Engineer: The target is a bacterial Fis family transcriptional regulator.

Target sequence: MGDILGYARVSTGDQDVAGQTMRLEEAGAIKVFTDVMSGKSMERPGLAELIAYARKGDTLAVVRLDRLGRSLAELLTTVETLRGQGIALLRALLQKS

Starting minibinder sequence: SRRRRIYSNMKKVVEAFKRSGIEEPTAKFEEVLKRGLRSQEELKELVEEIIFAMFHSKNISKENYQELRSLYLKLAEFLE

Here is the predicted structure of the unmutated complex.
């Protein structure tokens, strides 16, 4: 049985990180990797760290799928990478609006 | 015509889901096709459901996977 690894991405500062982290931990994440979206950087080193840390059978948990990509095309590429490495995908909780 | 193109692609998704035995998201798509799409956010959620279906389906053929992949990208264009 693999581990659940959480991924959080904030767009406006640190306040949202705690909320995402708590929900990911409630979903069973043993470690949460984090990125901060900025206007200059398109890099996601936290996600890259997660992928490097993960092993086949592990699960990536996110609160929303749009945390994995800036566009739906990028999301598809990321998900296909996860699938190819045997990493499952879990949506912790869909935010209601 | 934009709305018509969205619905046309959604119908193709339903057909591919049915060929692959994918039931739960199929019902969601059929409901929206019947009542009409309410928002861009609803379309985004449906498009994300395609990815979950592709990712978690153990019985999906290569052909059906590639078709769903193509339909995902086509529907995603309407959100950009």
């Amino acid at each position: 049985m693999g581990d659940i690894l959480g991924y959080a991405r904030v767009s406006t500062g640190d306040q949202d990180v705690a909320g995402q982290t708590m929900r990911l931990e409630e979903a069973g994440a043993i470690k949460v990797f984090t990125d901060v979206m900025s206007g200059k950087s398109m890099e996601r080193p936290g996600l890259a760290e997660l992928i490097a840390y993960a092993r086949k059978g592990d699960t990536l948990a996110v609160v929303r799928l749009d945390r994995l990509g800036r566009s739906l095309a990028e999301l598809l590429t990321t998900v296909e990478t996860l699938r190819g490495q045997g990493i499952a995908l879990l949506r912790a909780l869909l935010q209601k609006s | 015509s934009r709305r018509r193109r969205i619905y046309s692609n959604m119908k193709k998704v339903v057909e591919a889901f049915k060929r692959s035995g994918i039931e739960e998201p199929t019902a969601k798509f059929e409901e929206v096709l019947k009542r009409g799409l309410r928002s861009q956010e609803e379309l985004k959620e449906l498009v994300e459901e395609i990815i979950f279906a592709m990712f978690h389906s153990k019985n999906i053929s290569k052909e059906n996977y590639q078709e769903l992949r193509s339909l995902y990208l086509k529907l995603a264009e309407f959100l950009e």

Analyst: Every structure and binding outcome here is a computed prediction, not a measurement.

Engineer: Binder His56, on helix 3, hydrogen-bonds to the backbone of target Leu89. Is the H56Y design predicted to bind more or less avidly than the start, our baseline?

Analyst: About equally. Tyrosine keeps the bond and packs against Leu89, while binder Phe55 loses touch with target Leu82. The baseline stays.

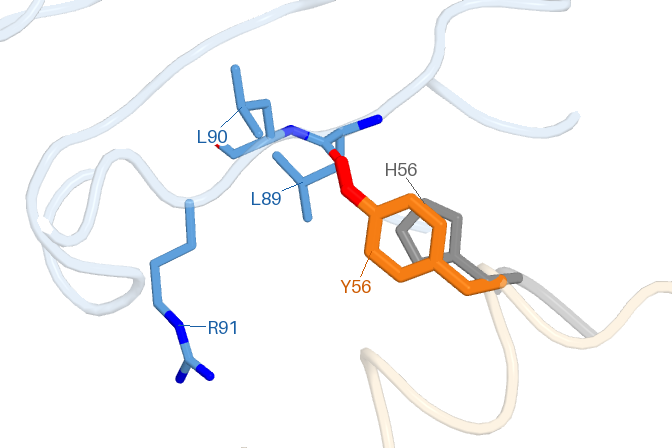
H56Y beside target Leu89, Leu90 and Arg91, with the old side chain gray, the new one orange and target residues blue. The close-ups each come from a single predicted structure, whose polar contacts are dashed; some don't hold up in repeat predictions, and the text doesn't count them.

Engineer: Binder Tyr65, on helix 4, hydrogen-bonds to target Glu80 and packs against Arg83. The binder's own Glu80, in a loop, grazes target Ser71 and Leu72. Where does Y65I/E80H stand in predicted binding?

Analyst: Far behind the baseline, with no reliably modelled complex. Isoleucine cannot make tyrosine's hydrogen bond, a plausible cause, but the two mutations aren't separated.

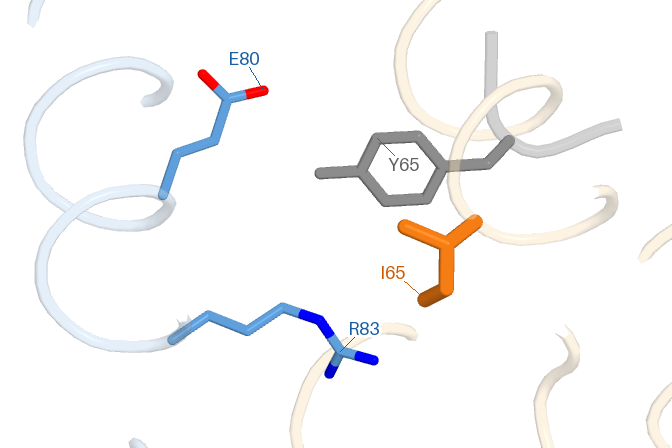
Y65I with target Glu80 and Arg83.

Engineer: Binder Glu48, on helix 3, rests against target Leu65. Does predicted binding rise after E48H?

Analyst: No, it stays flat. Histidine keeps that contact, which apparently needs no negative charge.

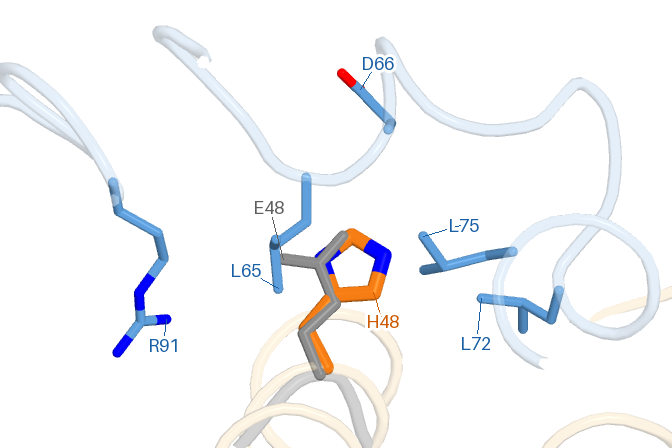
E48H with target Leu65, Asp66, Leu72, Leu75 and Arg91.

Engineer: Binder Lys44, on helix 3, forms a salt bridge with target Asp66 but sits near the like-charged Arg64. Does K44R raise, lower or preserve computed affinity?

Analyst: It preserves it. Arginine only brushes target Leu72, so losing the attraction and the repulsion together may cancel out.

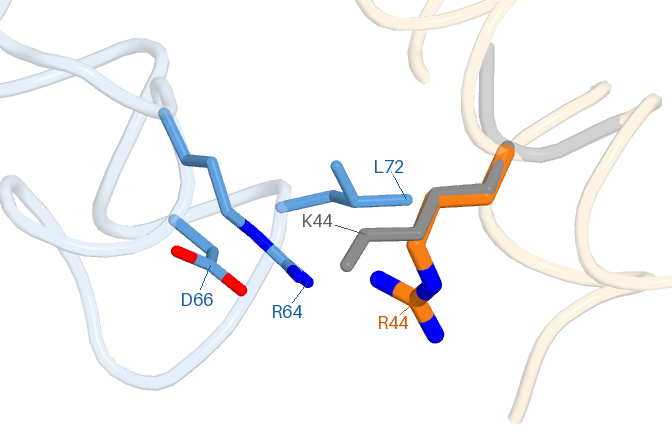
K44R with target Arg64, Asp66 and Leu72.

Engineer: Binder Glu15, on helix 1, has no stable target contact. Is E15A expected to bind more or less tightly?

Analyst: About as tightly. Alanine makes no lasting contact either, as expected away from the interface.

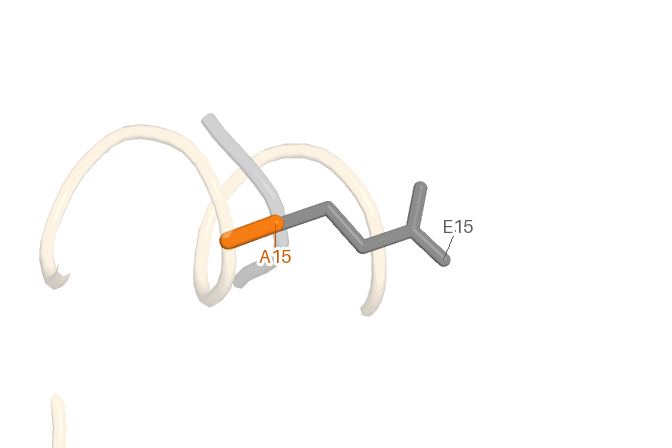
E15A, with no target residue near enough to show.

Engineer: E48R reverses the charge of the binder glutamate lying against target Leu65. Where does its predicted binding stand?

Analyst: Level with the baseline. Arginine reaches target Leu65 and Leu75, while binder Lys44 leaves target Arg64 and meets Leu72. Charge seems to matter little at binder position 48.

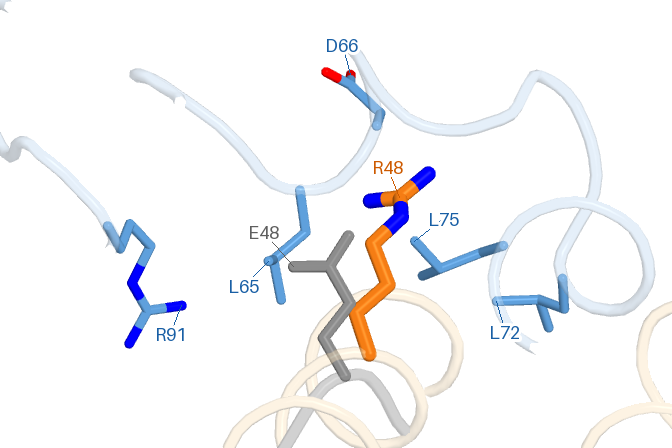
E48R with target Leu65, Asp66, Leu72, Leu75 and Arg91.

Engineer: Binder Ile51, on helix 3, touches target Leu75, Leu76 and Val79. Binder Arg69, on helix 4, lies against target Leu76 and salt-bridges Glu80. Does modelled binding rise with I51M/R69N?

Analyst: No, it falls sharply, and no dependable pose emerges. Short, neutral asparagine cannot keep the salt bridge, which may explain it, though methionine could contribute.

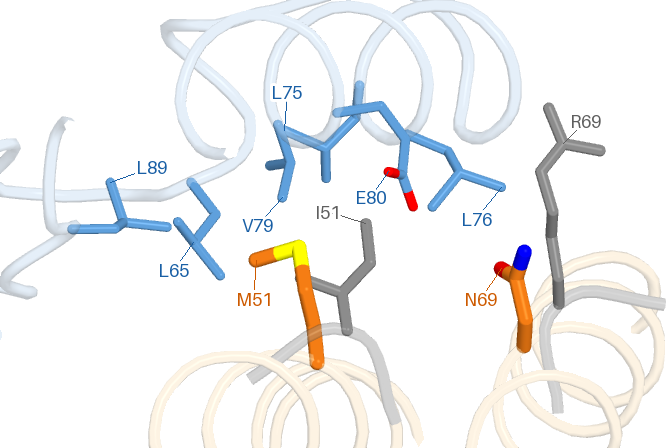
I51M/R69N with target Leu75, Leu76, Val79 and Glu80.

Engineer: Binder Val47, on helix 3, touches target Leu72, a turn away from binder Ile51 and its hydrophobic contacts. What does V47Y/I51W do to predicted binding?

Analyst: It lowers it greatly, leaving the binder's placement uncertain. Two bulky rings probably crowd the target helix, though neither can be blamed individually.

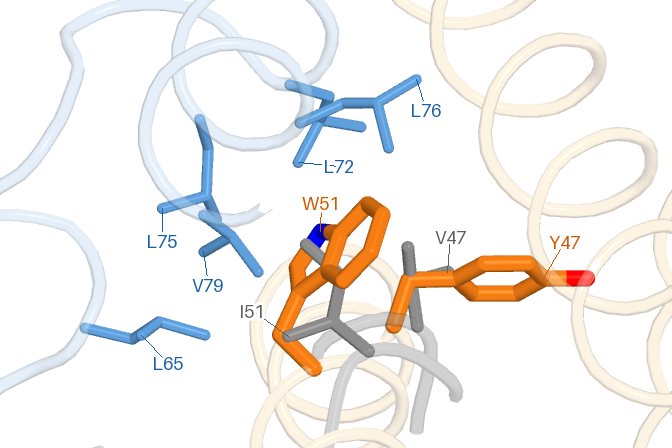
V47Y/I51W with target Leu65, Leu72, Leu75, Leu76 and Val79.

Engineer: R69W changes only the binder arginine that meets target Leu76 and Glu80. Is the design predicted to bind more or less avidly?

Analyst: Far less, with no trustworthy pose. Tryptophan offers packing surface but no charge, suggesting that this site needs arginine's salt bridge, its flexible shape, or both.

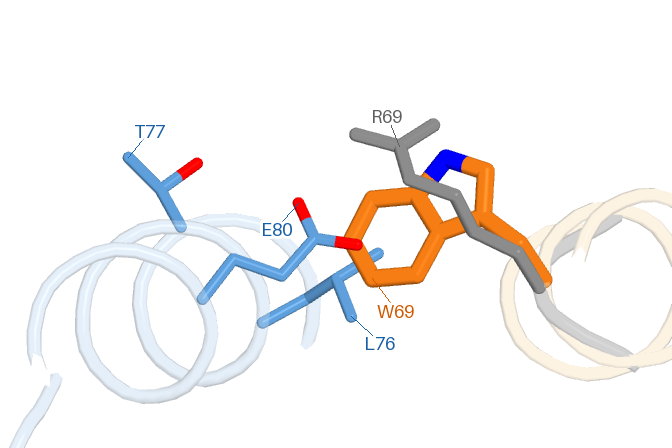
R69W laid onto the baseline's pose, with target Leu76, Thr77 and Glu80.

Engineer: H56G removes the binder side chain that bonds to target Leu89's backbone. Where does that leave computed binding?

Analyst: Level with the baseline. Glycine makes no steady contact, but binder Ile51 gains target Leu65, and binder Met54 gains a backbone hydrogen bond to target Arg83. Either these compensate or histidine's bond adds little.

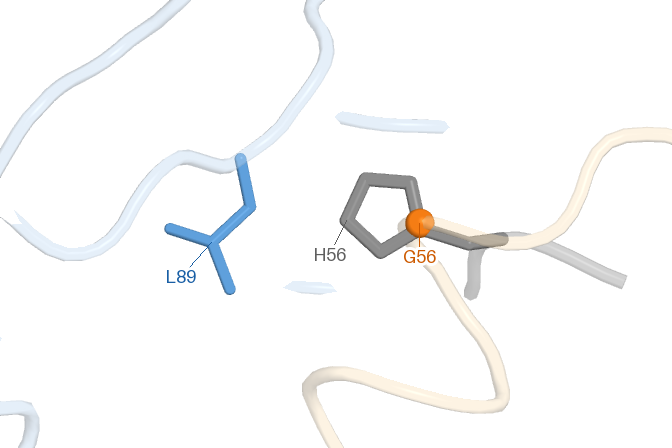
H56G with target Leu89.

Engineer: Binder Phe52, on helix 3, sits against target Leu65, Leu89 and Arg91. Does predicted binding rise after F52M?

Analyst: Yes, it rises, and F52M joins the baseline. Methionine touches the same residues, so the contacts don't explain the gain. Its flexible chain may fit better than a rigid ring.

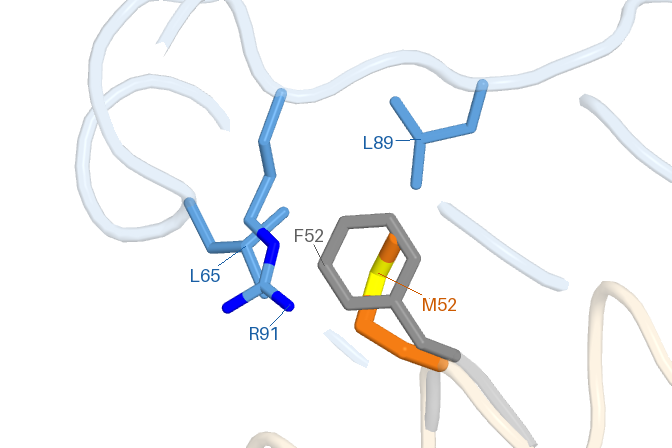
F52M with target Leu65, Leu89 and Arg91.

Engineer: Binder Phe55, on helix 3, contacts target Val79, Arg83, Ala88 and Leu89, and binder Glu48 still meets target Leu65. Does E48G/F55I raise, lower or preserve modelled binding?

Analyst: It preserves it. Glycine only skims target Leu65, while isoleucine trades target Ala88 for Leu82. Binder Ile51 loses target Leu75, but new contacts from binder Met54, His56 and Leu79 may offset the losses.

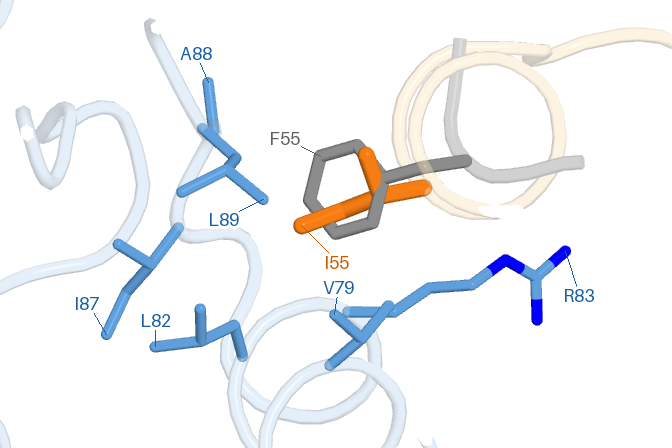
F55I with target Val79, Leu82, Arg83, Ile87, Ala88 and Leu89.

Engineer: V47Q replaces the binder valine against target Leu72 with a polar residue. Is binding expected to be tighter or weaker?

Analyst: About the same. Glutamine still meets target Leu72, probably through its methylene groups, although binder Ile51 loses target Leu75.

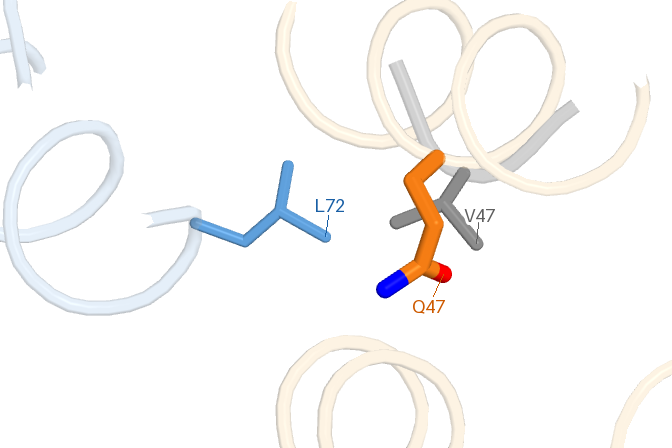
V47Q with target Leu72.

Engineer: F55N puts a small amide in place of the binder ring against target Val79, Arg83, Ala88 and Leu89. Where does it stand in predicted binding?

Analyst: Ahead, so the baseline becomes F52M/F55N. Asparagine still packs against target Val79, Ala88 and Leu89, and hydrogen-bonds to the backbone of Ile87 and Leu89. Binder Met54 and Ser57 add backbone hydrogen bonds to target Arg83, though binder Ile51 loses target Leu75. An amide can both donate and accept hydrogen bonds, which likely suits the exposed backbone of this loop and strand.

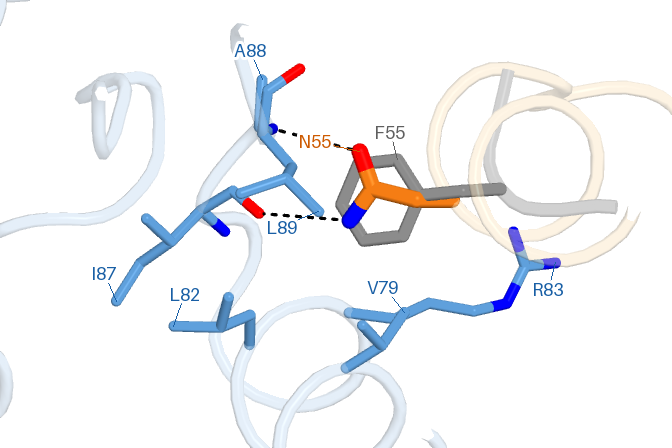
F55N with target Val79, Leu82, Arg83, Ile87, Ala88 and Leu89.

Engineer: Binder Tyr72, on helix 4, packs against target Leu72 and Leu76 and hydrogen-bonds to the former's backbone. Does computed affinity rise with Y72L?

Analyst: No, it falls. The new leucine keeps only target Leu76, and packing shifts around binder Ile51 and Asn55. Tyrosine's reach and hydroxyl probably matter.

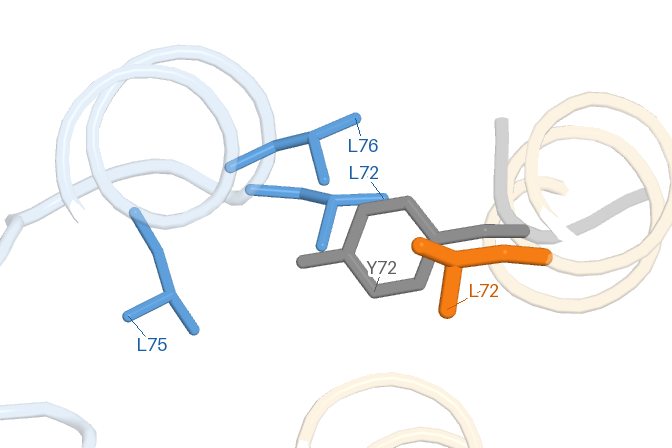
Y72L with target Leu72, Leu75 and Leu76.

Engineer: Binder Lys44 lies near target Arg64, and binder Ile51 now touches target Leu76 and Val79. What does K44H/I51A do to predicted binding?

Analyst: It raises it, and both mutations enter the baseline. Histidine packs against target Leu72, alanine keeps target Val79, and binder Met54 takes up target Leu76. Binder Met52 and Asn55 lose target Arg91 and Val79, respectively. Less charge repulsion or less crowding could be responsible, but neither mutation appears alone.

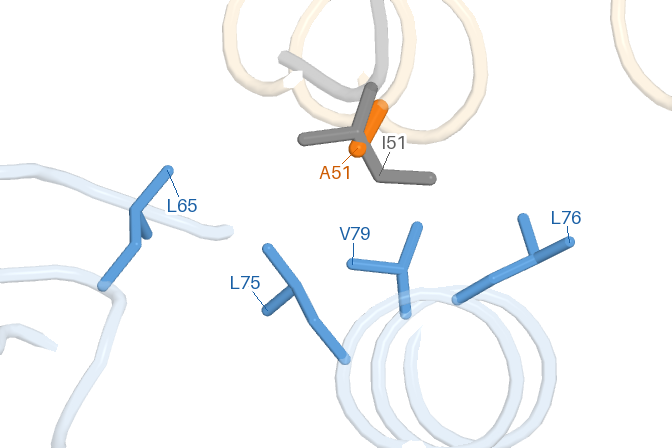
I51A with target Leu65, Leu75, Leu76 and Val79.

Engineer: Binder Phe17, on helix 1, has no persistent target contact. Is F17M predicted to bind more or less avidly?

Analyst: About equally, probably because methionine also stays out of the interface.

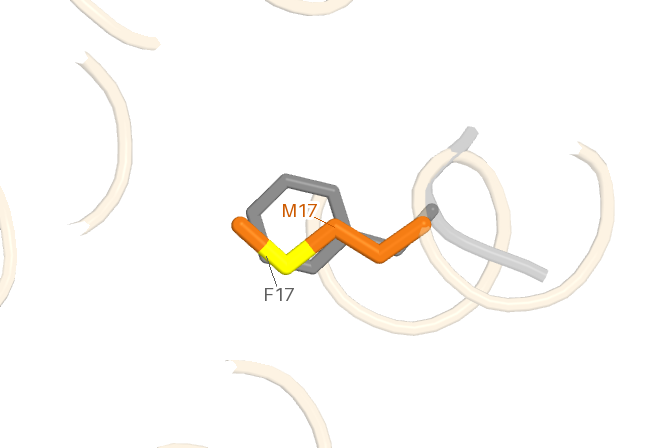
F17M, with no target residue near enough to show.

Engineer: H44V/Y72M replaces the binder histidine on target Leu72 and the tyrosine bonded to that leucine's backbone. Where does modelled binding stand?

Analyst: Far behind the baseline. Valine makes no stable contact, and methionine packs against target Leu72 and Leu76 without the hydrogen bond. A new salt bridge from binder Glu48 to target Arg91 doesn't make up the difference. The missing hydroxyl echoes Y72L, but valine may share the blame.

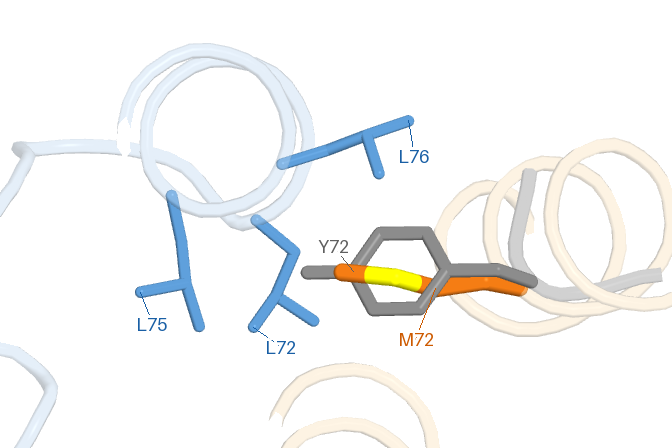
Y72M with target Leu72, Leu75 and Leu76.

Engineer: Binder Ala76, on helix 4, touches target Leu72. Does A76W raise, lower or preserve predicted binding?

Analyst: It lowers it. Tryptophan touches both target Leu72 and Ala73, so lost contacts aren't the explanation. The ring may be too bulky here.

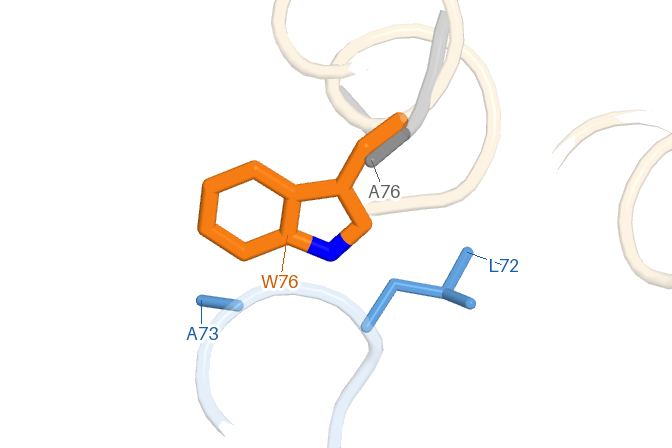
A76W with target Leu72 and Ala73.

Engineer: Which design is best overall?

Analyst: K44H/I51A/F52M/F55N, which is predicted to bind far better than the start, through a confidently modelled interface.

Final sequence: SRRRRIYSNMKKVVEAFKRSGIEEPTAKFEEVLKRGLRSQEELHELVEEIAMAMNHSKNISKENYQELRSLYLKLAEFLE

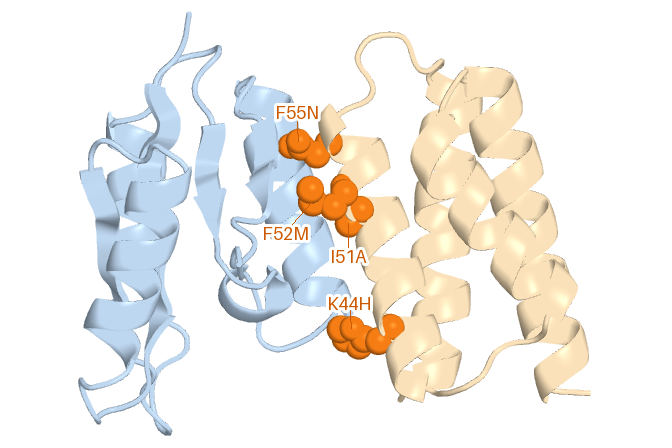
The final complex, with the target pale blue, the binder pale orange and side chains that differ from the start as orange spheres.

Engineer: What does this target want from a binder?

Analyst: The predictions favor binder helices 3 and 4 covering target Leu65, Leu72, Leu76, Val79 and Leu89, with polar bonds around that hydrophobic patch. On binder helix 3, they favor flexible methionine at 52, a small amide at 55 to pair with the target backbone, and histidine at 44 together with alanine at 51. On helix 4, they favor keeping Arg69 and probably Tyr65 facing target Glu80, binder Tyr72 bonded to the target backbone, and a small side chain at 76.

Binder positions 15, 17, 48 and 56 appear tolerant, and 47 accepts glutamine. The predictions argue against paired aromatics at 47 and 51, tryptophan at 69 or 76, and trading helix 4's polar bonds for hydrophobic contact alone.